# Designing a minibinder against a GyrI-like protein

The target is a GyrI-like small molecule binding domain-containing protein from Geodermatophilaceae.

Target sequence: MTTGLIELSDHPPQAVAVVYGHVKNSEYDDFLAAAFSDVRRLLADQHLTPAGPPFARYRATRVGLDVNAGLPVDDRFRPSGRVTAEVLPGGPAVTAPHVGDHGTVGFTYATLQEWLAGNNYQPAGDPWETYPDGGAGRTLVTVPCRPRTAHPRPQHIRP

Starting binder: MTKKEVRDYFIEALENNLDDIGDLKFIFMLVWFPVDDDLSPDEVKEIYDFAKELFEDPDITPEEFVEKAKKFLKELLKE

Backbone model:
Amino acid sequence: MTTGLIELSDHPPQAVAVVYGHVKNSEYDDFLAAAFSDVRRLLADQHLTPAGPPFARYRATRVGLDVNAGLPVDDRFRPSGRVTAEVLPGGPAVTAPHVGDHGTVGFTYATLQEWLAGNNYQPAGDPWETYPDGGAGRTLVTVPCRPRTAHPRPQHIRP
Amino acid sequence: MTKKEVRDYFIEALENNLDDIGDLKFIFMLVWFPVDDDLSPDEVKEIYDFAKELFEDPDITPEEFVEKAKKFLKELLKE
């Protein structure tokens, strides 16, 4: 089984320290490793401890991926060089663990999208992956979401 | 985006990422996130049903995946 239990929950926004890259899929493992190392070094130089495990947020483009990769933070840090400050969105999100190699992660994304459609939700932004074991073992896939309206465009009328 | 623009966007993404079947499966599902507002719930379900069938095929090659995905996209998103 490649997709574990799906959980819908409401999350606070999460400040993160990240490195941005535009990379091909074949390059992203090397990119993630370098990004995580750069962020860990910056935080250590500023005597800060990461607030949790490393993560990467992805947006597919016509050519390659836009990736923000790094670590969550609880304290302000001083951005430097390639390391910048971003915020993962708060609000509703679905999360599921993915077990197995990267070659099967597409099934977890498909399962989450089916779950969202079946429960009258839709994605509300780019997904991200959390690596609790530092890139070995489990991958937690998170998709921010919002209720899908029964009628087109009620949100176009909101104050 | 129009359906033609969405279709062409995905075909280009698939063609630019032909290196590995796992990468294609990941890219195919990830490209829907930026365009979710352009799709109906029925279209999302058809995408999932298509993906499930192809992702469960242990023998599919990258070339076969791309050919089937392009045919699917042309039918799903025709104007």

All structures and outcomes here are computed predictions rather than measurements.

## The binder's first helix and central helix

Q: What do Glu12Ala, Ala13Leu and Phe33Tyr do to the starting binder?

A: The mutant is expected to be a much weaker binder than the start, our first incumbent. It has no reliable docked model, so only the old contacts guide us. Ala12 cannot keep Glu12's salt bridge to target Arg62, and Leu13 adds bulk nearby. Tyr33 brings a hydroxyl to a largely nonpolar pocket formed by target Tyr109, Gln113, Pro123, Pro127 and Val143. Any of these could contribute.

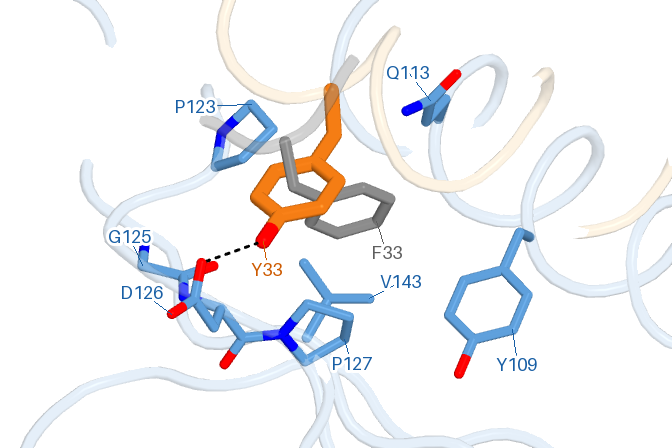
Phe33Tyr near target Tyr109, Pro123 and Val143, with the old side chain gray, the new one orange and target residues blue. Only one of the repeated predictions is pictured each time, with dashes for its possible hydrogen bonds; a bond that most other predictions lack is treated as absent in the text.

Q: How about Phe26Arg, Ile27Met and Tyr48Gln?

A: Together they are expected to hurt, and the binding mode becomes uncertain. Arginine puts charge where Phe26 lies against target Tyr58, Leu65, Val105 and Tyr109, while flexible methionine replaces Ile27 beside Leu65. On the third helix, glutamine removes a ring that rests on target Ala110 and Thr111 and hydrogen-bonds to Glu114.

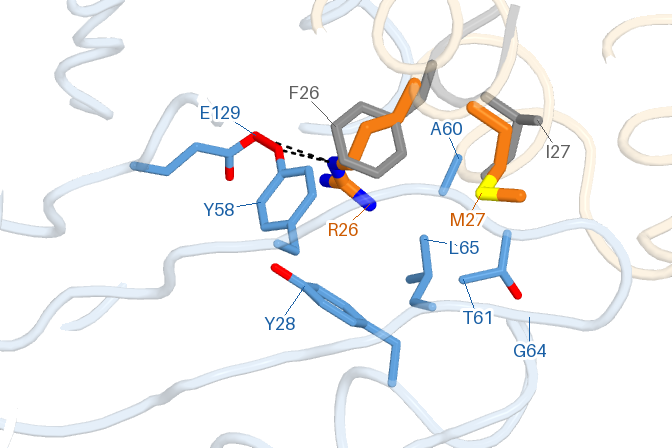
Phe26Arg and Ile27Met near target Tyr58, Ala60 and Leu65.

Q: And Glu12Asp, Ile27Met and Val35Thr?

A: This set is computed to be unfavorable, with no dependable pose. Asp12 shortens the acid facing target Arg62, Met27 reshapes the side chain beside target Leu65, and Thr35 adds polarity at a position without lasting target contact. The cause is unclear.

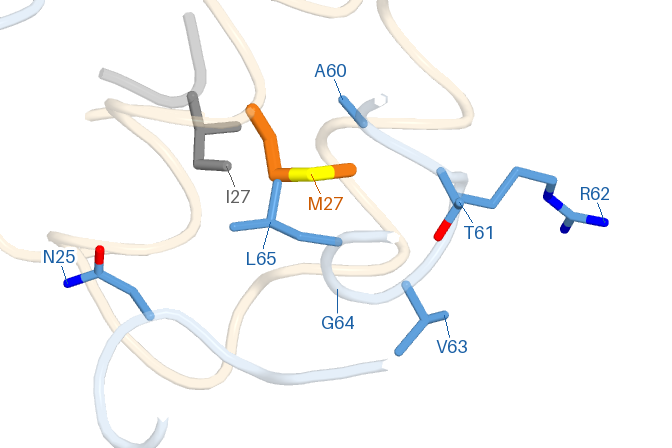
Ile27Met near target Ala60 and Leu65.

Q: What does Phe33Met do alone?

A: It is expected to hurt badly, and the mutant cannot be placed with confidence. Methionine is hydrophobic but flexible, and may fill the space between target Tyr109 and the pocket's prolines less well than a rigid ring.

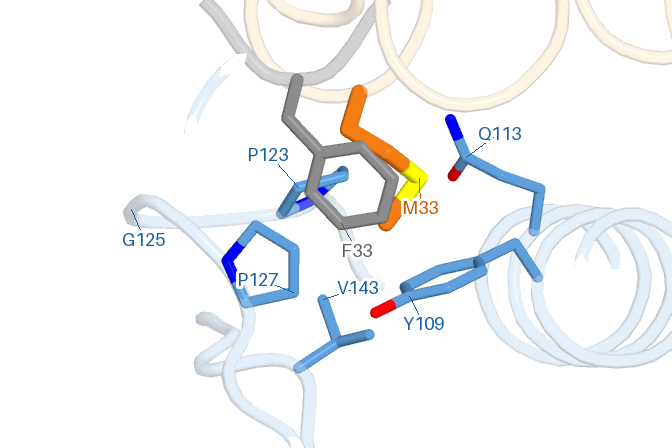
Phe33Met near target Tyr109, Pro123 and Pro127.

Q: What about Phe33Leu?

A: A weaker binder is expected, without a trustworthy pose. Leucine is smaller and not aromatic, so in this design it may anchor the central helix less securely.

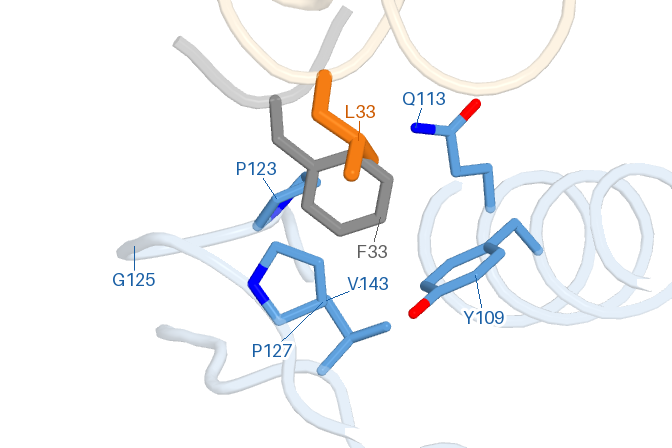
Phe33Leu near target Tyr109, Pro127 and Val143.

Q: How do Glu12Leu, Ala13Val and Asp36Asn fare?

A: They are computed to be about neutral, and the incumbent stays. Leu12 still leans on target Arg62 without the salt bridge, Val13 only grazes the same loop, and Asn36 keeps the contact with target Pro123. Binder Phe26 loses touch with Leu65. The salt bridge appears dispensable in this combination.

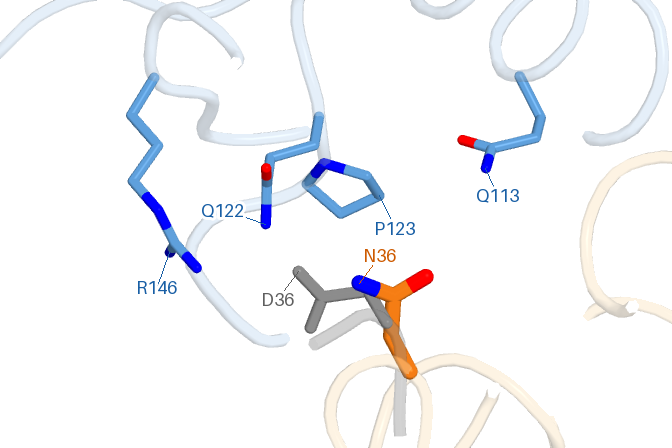
Asp36Asn near target Gln122, Pro123 and Arg146.

Q: What happens with Phe26Val?

A: The swap is computed to be unfavorable, leaving the docking uncertain. Valine is probably too short to span the patch from target Tyr58 to Tyr109, and its branching suits helices poorly.

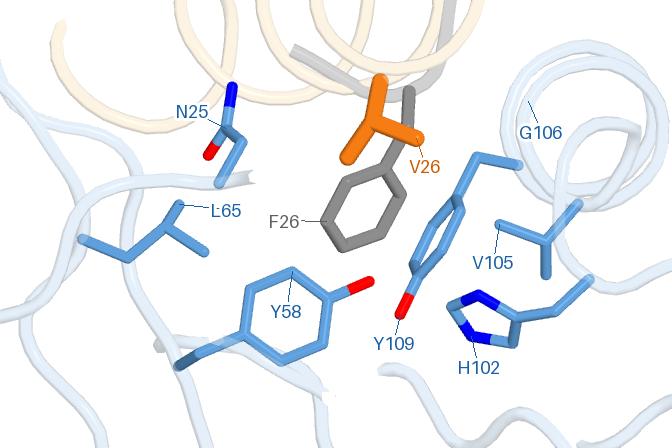
Phe26Val near target Tyr58, Val105 and Tyr109.

Q: And Phe26Leu with Leu39Arg and Tyr48Glu?

A: This mutant is expected to bind far more weakly, and no convincing complex emerges. Leu26 gives up the aromatic ring. Arg39, in a loop, could repel target Arg148, and Glu48 could repel target Glu114 where tyrosine makes a hydrogen bond. Their effects cannot be separated.

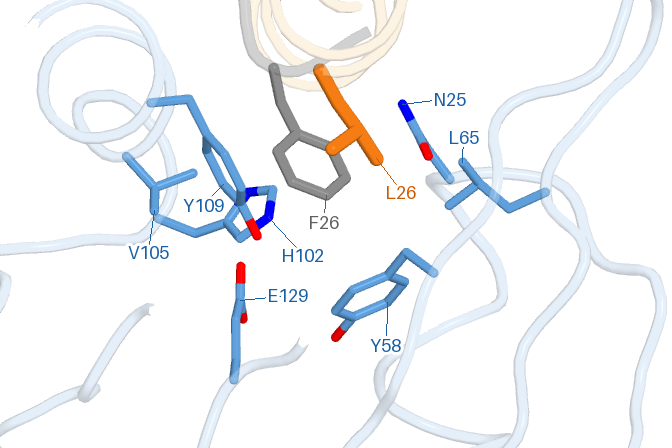
Phe26Leu near target Tyr58, Leu65 and Tyr109, with the mutant overlaid on the earlier pose.

Q: What comes of Gly22Asn, Phe33Met and Pro41Glu?

A: They are expected to hurt, with the placement unresolved. Asn22 adds a side chain near target Gly103, and Glu41 replaces a proline resting on target Arg148. Met33 is the natural suspect, since it is unfavorable alone.

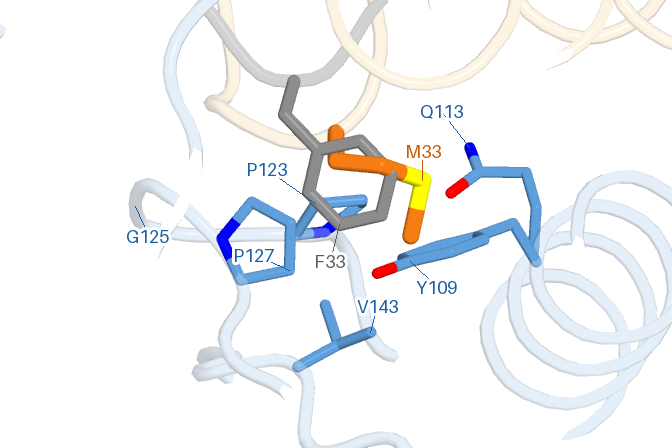
Phe33Met near target Tyr109, Gln113 and Val143.

## The far end of the central helix and its neighbors

Q: What is the effect of Asp37Pro?

A: It is computed to be unfavorable, and no firm pose is found. Asp37 hydrogen-bonds to target Gln122 and forms a salt bridge with Arg146. Proline can do neither and may also distort the helix.

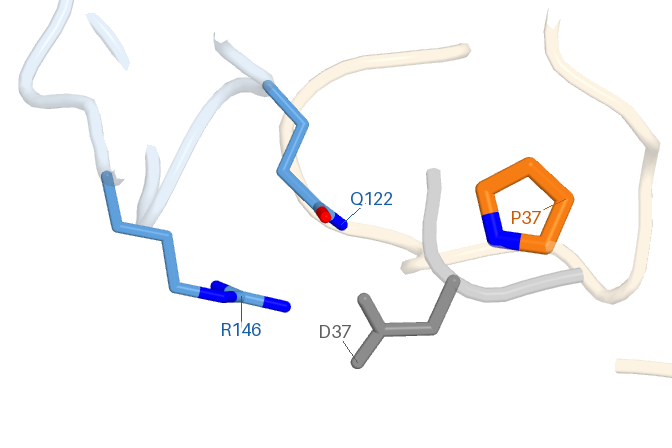
Asp37Pro near target Gln122 and Arg146, with the mutant overlaid on the earlier pose.

Q: What about Pro34Gln?

A: The mutant is expected to be a much stronger binder and becomes the incumbent. Pro34 hardly reaches target Arg59 and Ala60, whereas Gln34 lies against both and hydrogen-bonds to the Ala60 backbone. Removing a proline may also steady the helix.

Elsewhere, binder Asp36 gains a hydrogen bond to Gln113 and Tyr9 meets Thr61, while binder Ile27, Val31 and Pro41 each shed a contact. The benefit may thus extend beyond the new side chain.

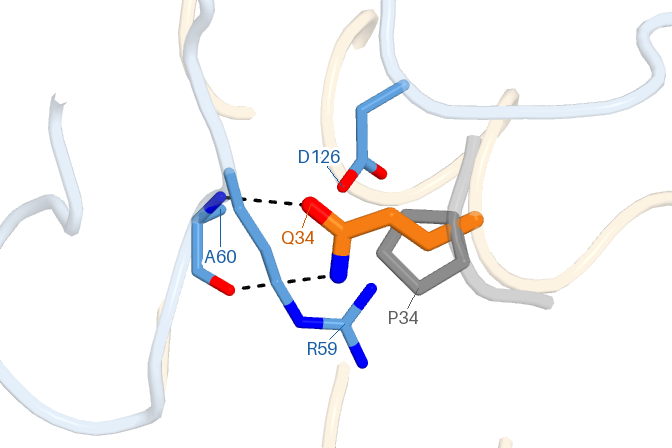
Pro34Gln near target Arg59, Ala60 and Asp126.

Q: With Gln34 in place, what do Leu30Met, Trp32Tyr and Asp36Pro do?

A: They are computed to be highly unfavorable. Met30 keeps leucine's contacts with target Tyr58, Ala60 and Pro127, and Tyr32 stays on Gln113 while adding Pro123. Pro36, however, loses aspartate's hydrogen bond to Gln113, its packing on Pro123 and the salt bridge it now makes with Arg148. Binder Phe26 also leaves Val105, and scattered new contacts do not compensate. Proline is the likeliest cause, though it is not tested alone.

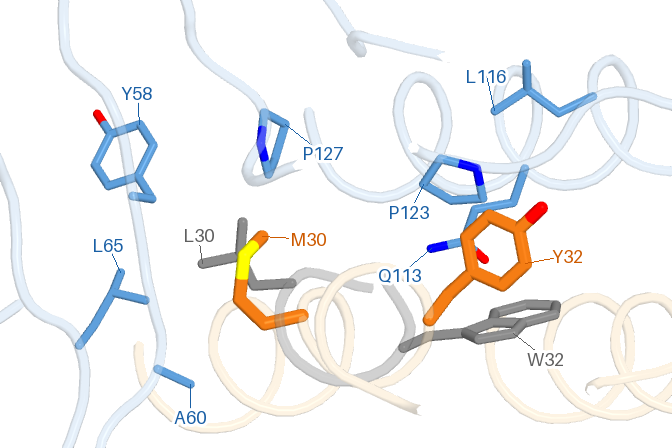
Leu30Met and Trp32Tyr near target Tyr58, Ala60, Gln113 and Pro123.

Q: How about Glu12Asp, Trp32Phe and Pro41Lys?

A: This trio is expected to help, and all of it passes into the new incumbent. Asp12 preserves the salt bridge to target Arg62, and the smaller Phe32 still covers Gln113. On the third helix, Lys41 hydrogen-bonds to target Asn120 and lies along Arg148, where proline no longer makes steady contact. Lysine's long reach is a plausible explanation, but no mutant isolates it.

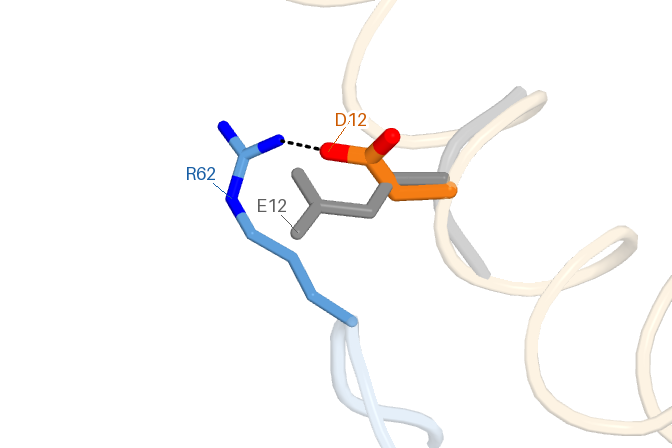
Glu12Asp beside target Arg62.

## The Tyr109 pocket and the third helix

Q: What does Phe33Leu do in this incumbent?

A: Little change is expected, and the swap is not kept. Leu33 touches the same pocket residues as phenylalanine. Binder Leu30 gains target Tyr109, while binder Phe55 loses Ala110. Since this swap is unfavorable in the starting design, the contacts acquired since then may make the smaller residue tolerable.

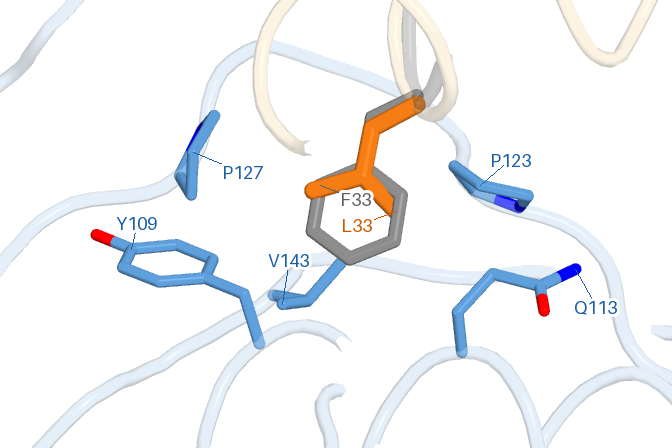
Phe33Leu among target Tyr109, Pro123, Pro127 and Val143.

Q: And Phe33Arg?

A: A far weaker binder is expected. Arg33 keeps target Tyr109 and Pro127 but loses Gln113, Pro123 and Val143. The binder shifts, and despite some new contacts, its Phe26 and Met29 both leave Tyr109. The pocket probably cannot accommodate a buried charge.

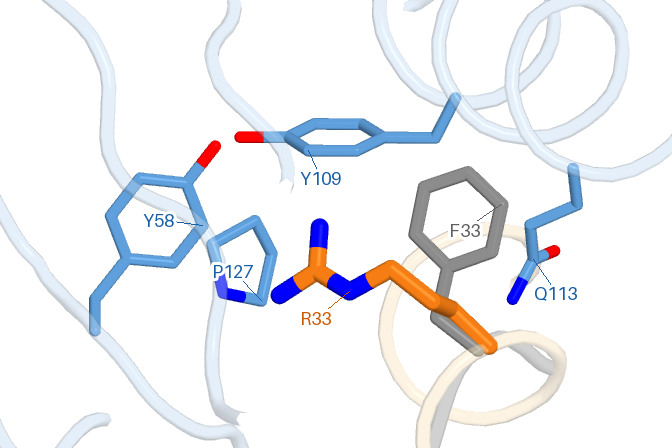
Phe33Arg near target Tyr109 and Pro127, with the old binder overlaid on the new pose.

Q: What does Lys52Arg do on the third helix?

A: It is computed to make essentially no difference and is not kept. Arg52 forms a salt bridge with target Glu114, which lysine only brushes. Such a pair may gain little because it competes with water.

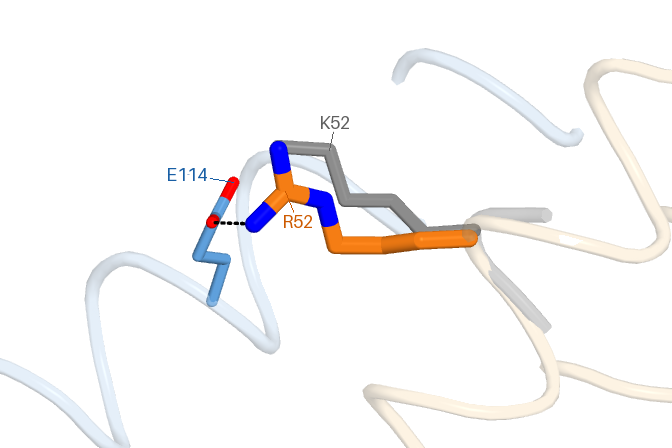
Lys52Arg beside target Glu114.

## What the target wants

The best design carries Glu12Asp, Trp32Phe, Pro34Gln and Pro41Lys, and is expected to be a much stronger binder than the start.

Final binder: MTKKEVRDYFIDALENNLDDIGDLKFIFMLVFFQVDDDLSKDEVKEIYDFAKELFEDPDITPEEFVEKAKKFLKELLKE

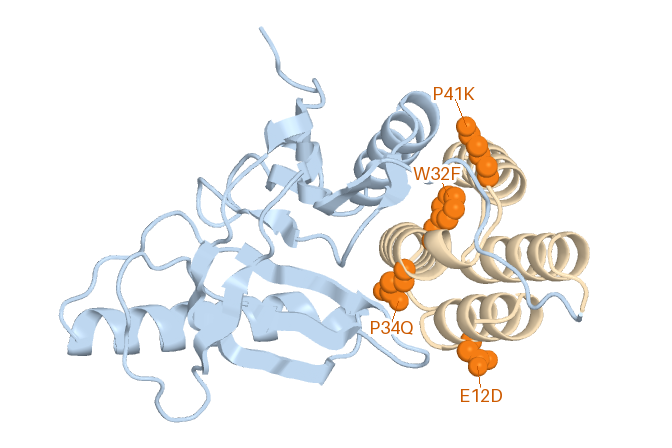
The whole final complex, with the target pale blue, the binder pale orange and side chains that differ from the start as orange spheres.

The predictions favor a hydrophobic central helix against target Tyr58 and Tyr109. Phenylalanine is the best option tried at binder position 26 and the most dependable at 33, where leucine is tolerated only in the improved design. Binder Met29 and Leu30 complete this face.

Around it, they favor polar partners: Gln34 for the target's Ala60 backbone, Asp36 for Gln113 and Arg148, and Asp37 for Gln122 and Arg146. Lys41 near target Asn120 and Tyr48 on Glu114 also fit, though both are varied only alongside other swaps. Salt bridges from binder positions 12 and 52 appear optional.

The predictions argue against valine at 26, methionine or arginine at 33, and proline at 34, 37 and probably 36.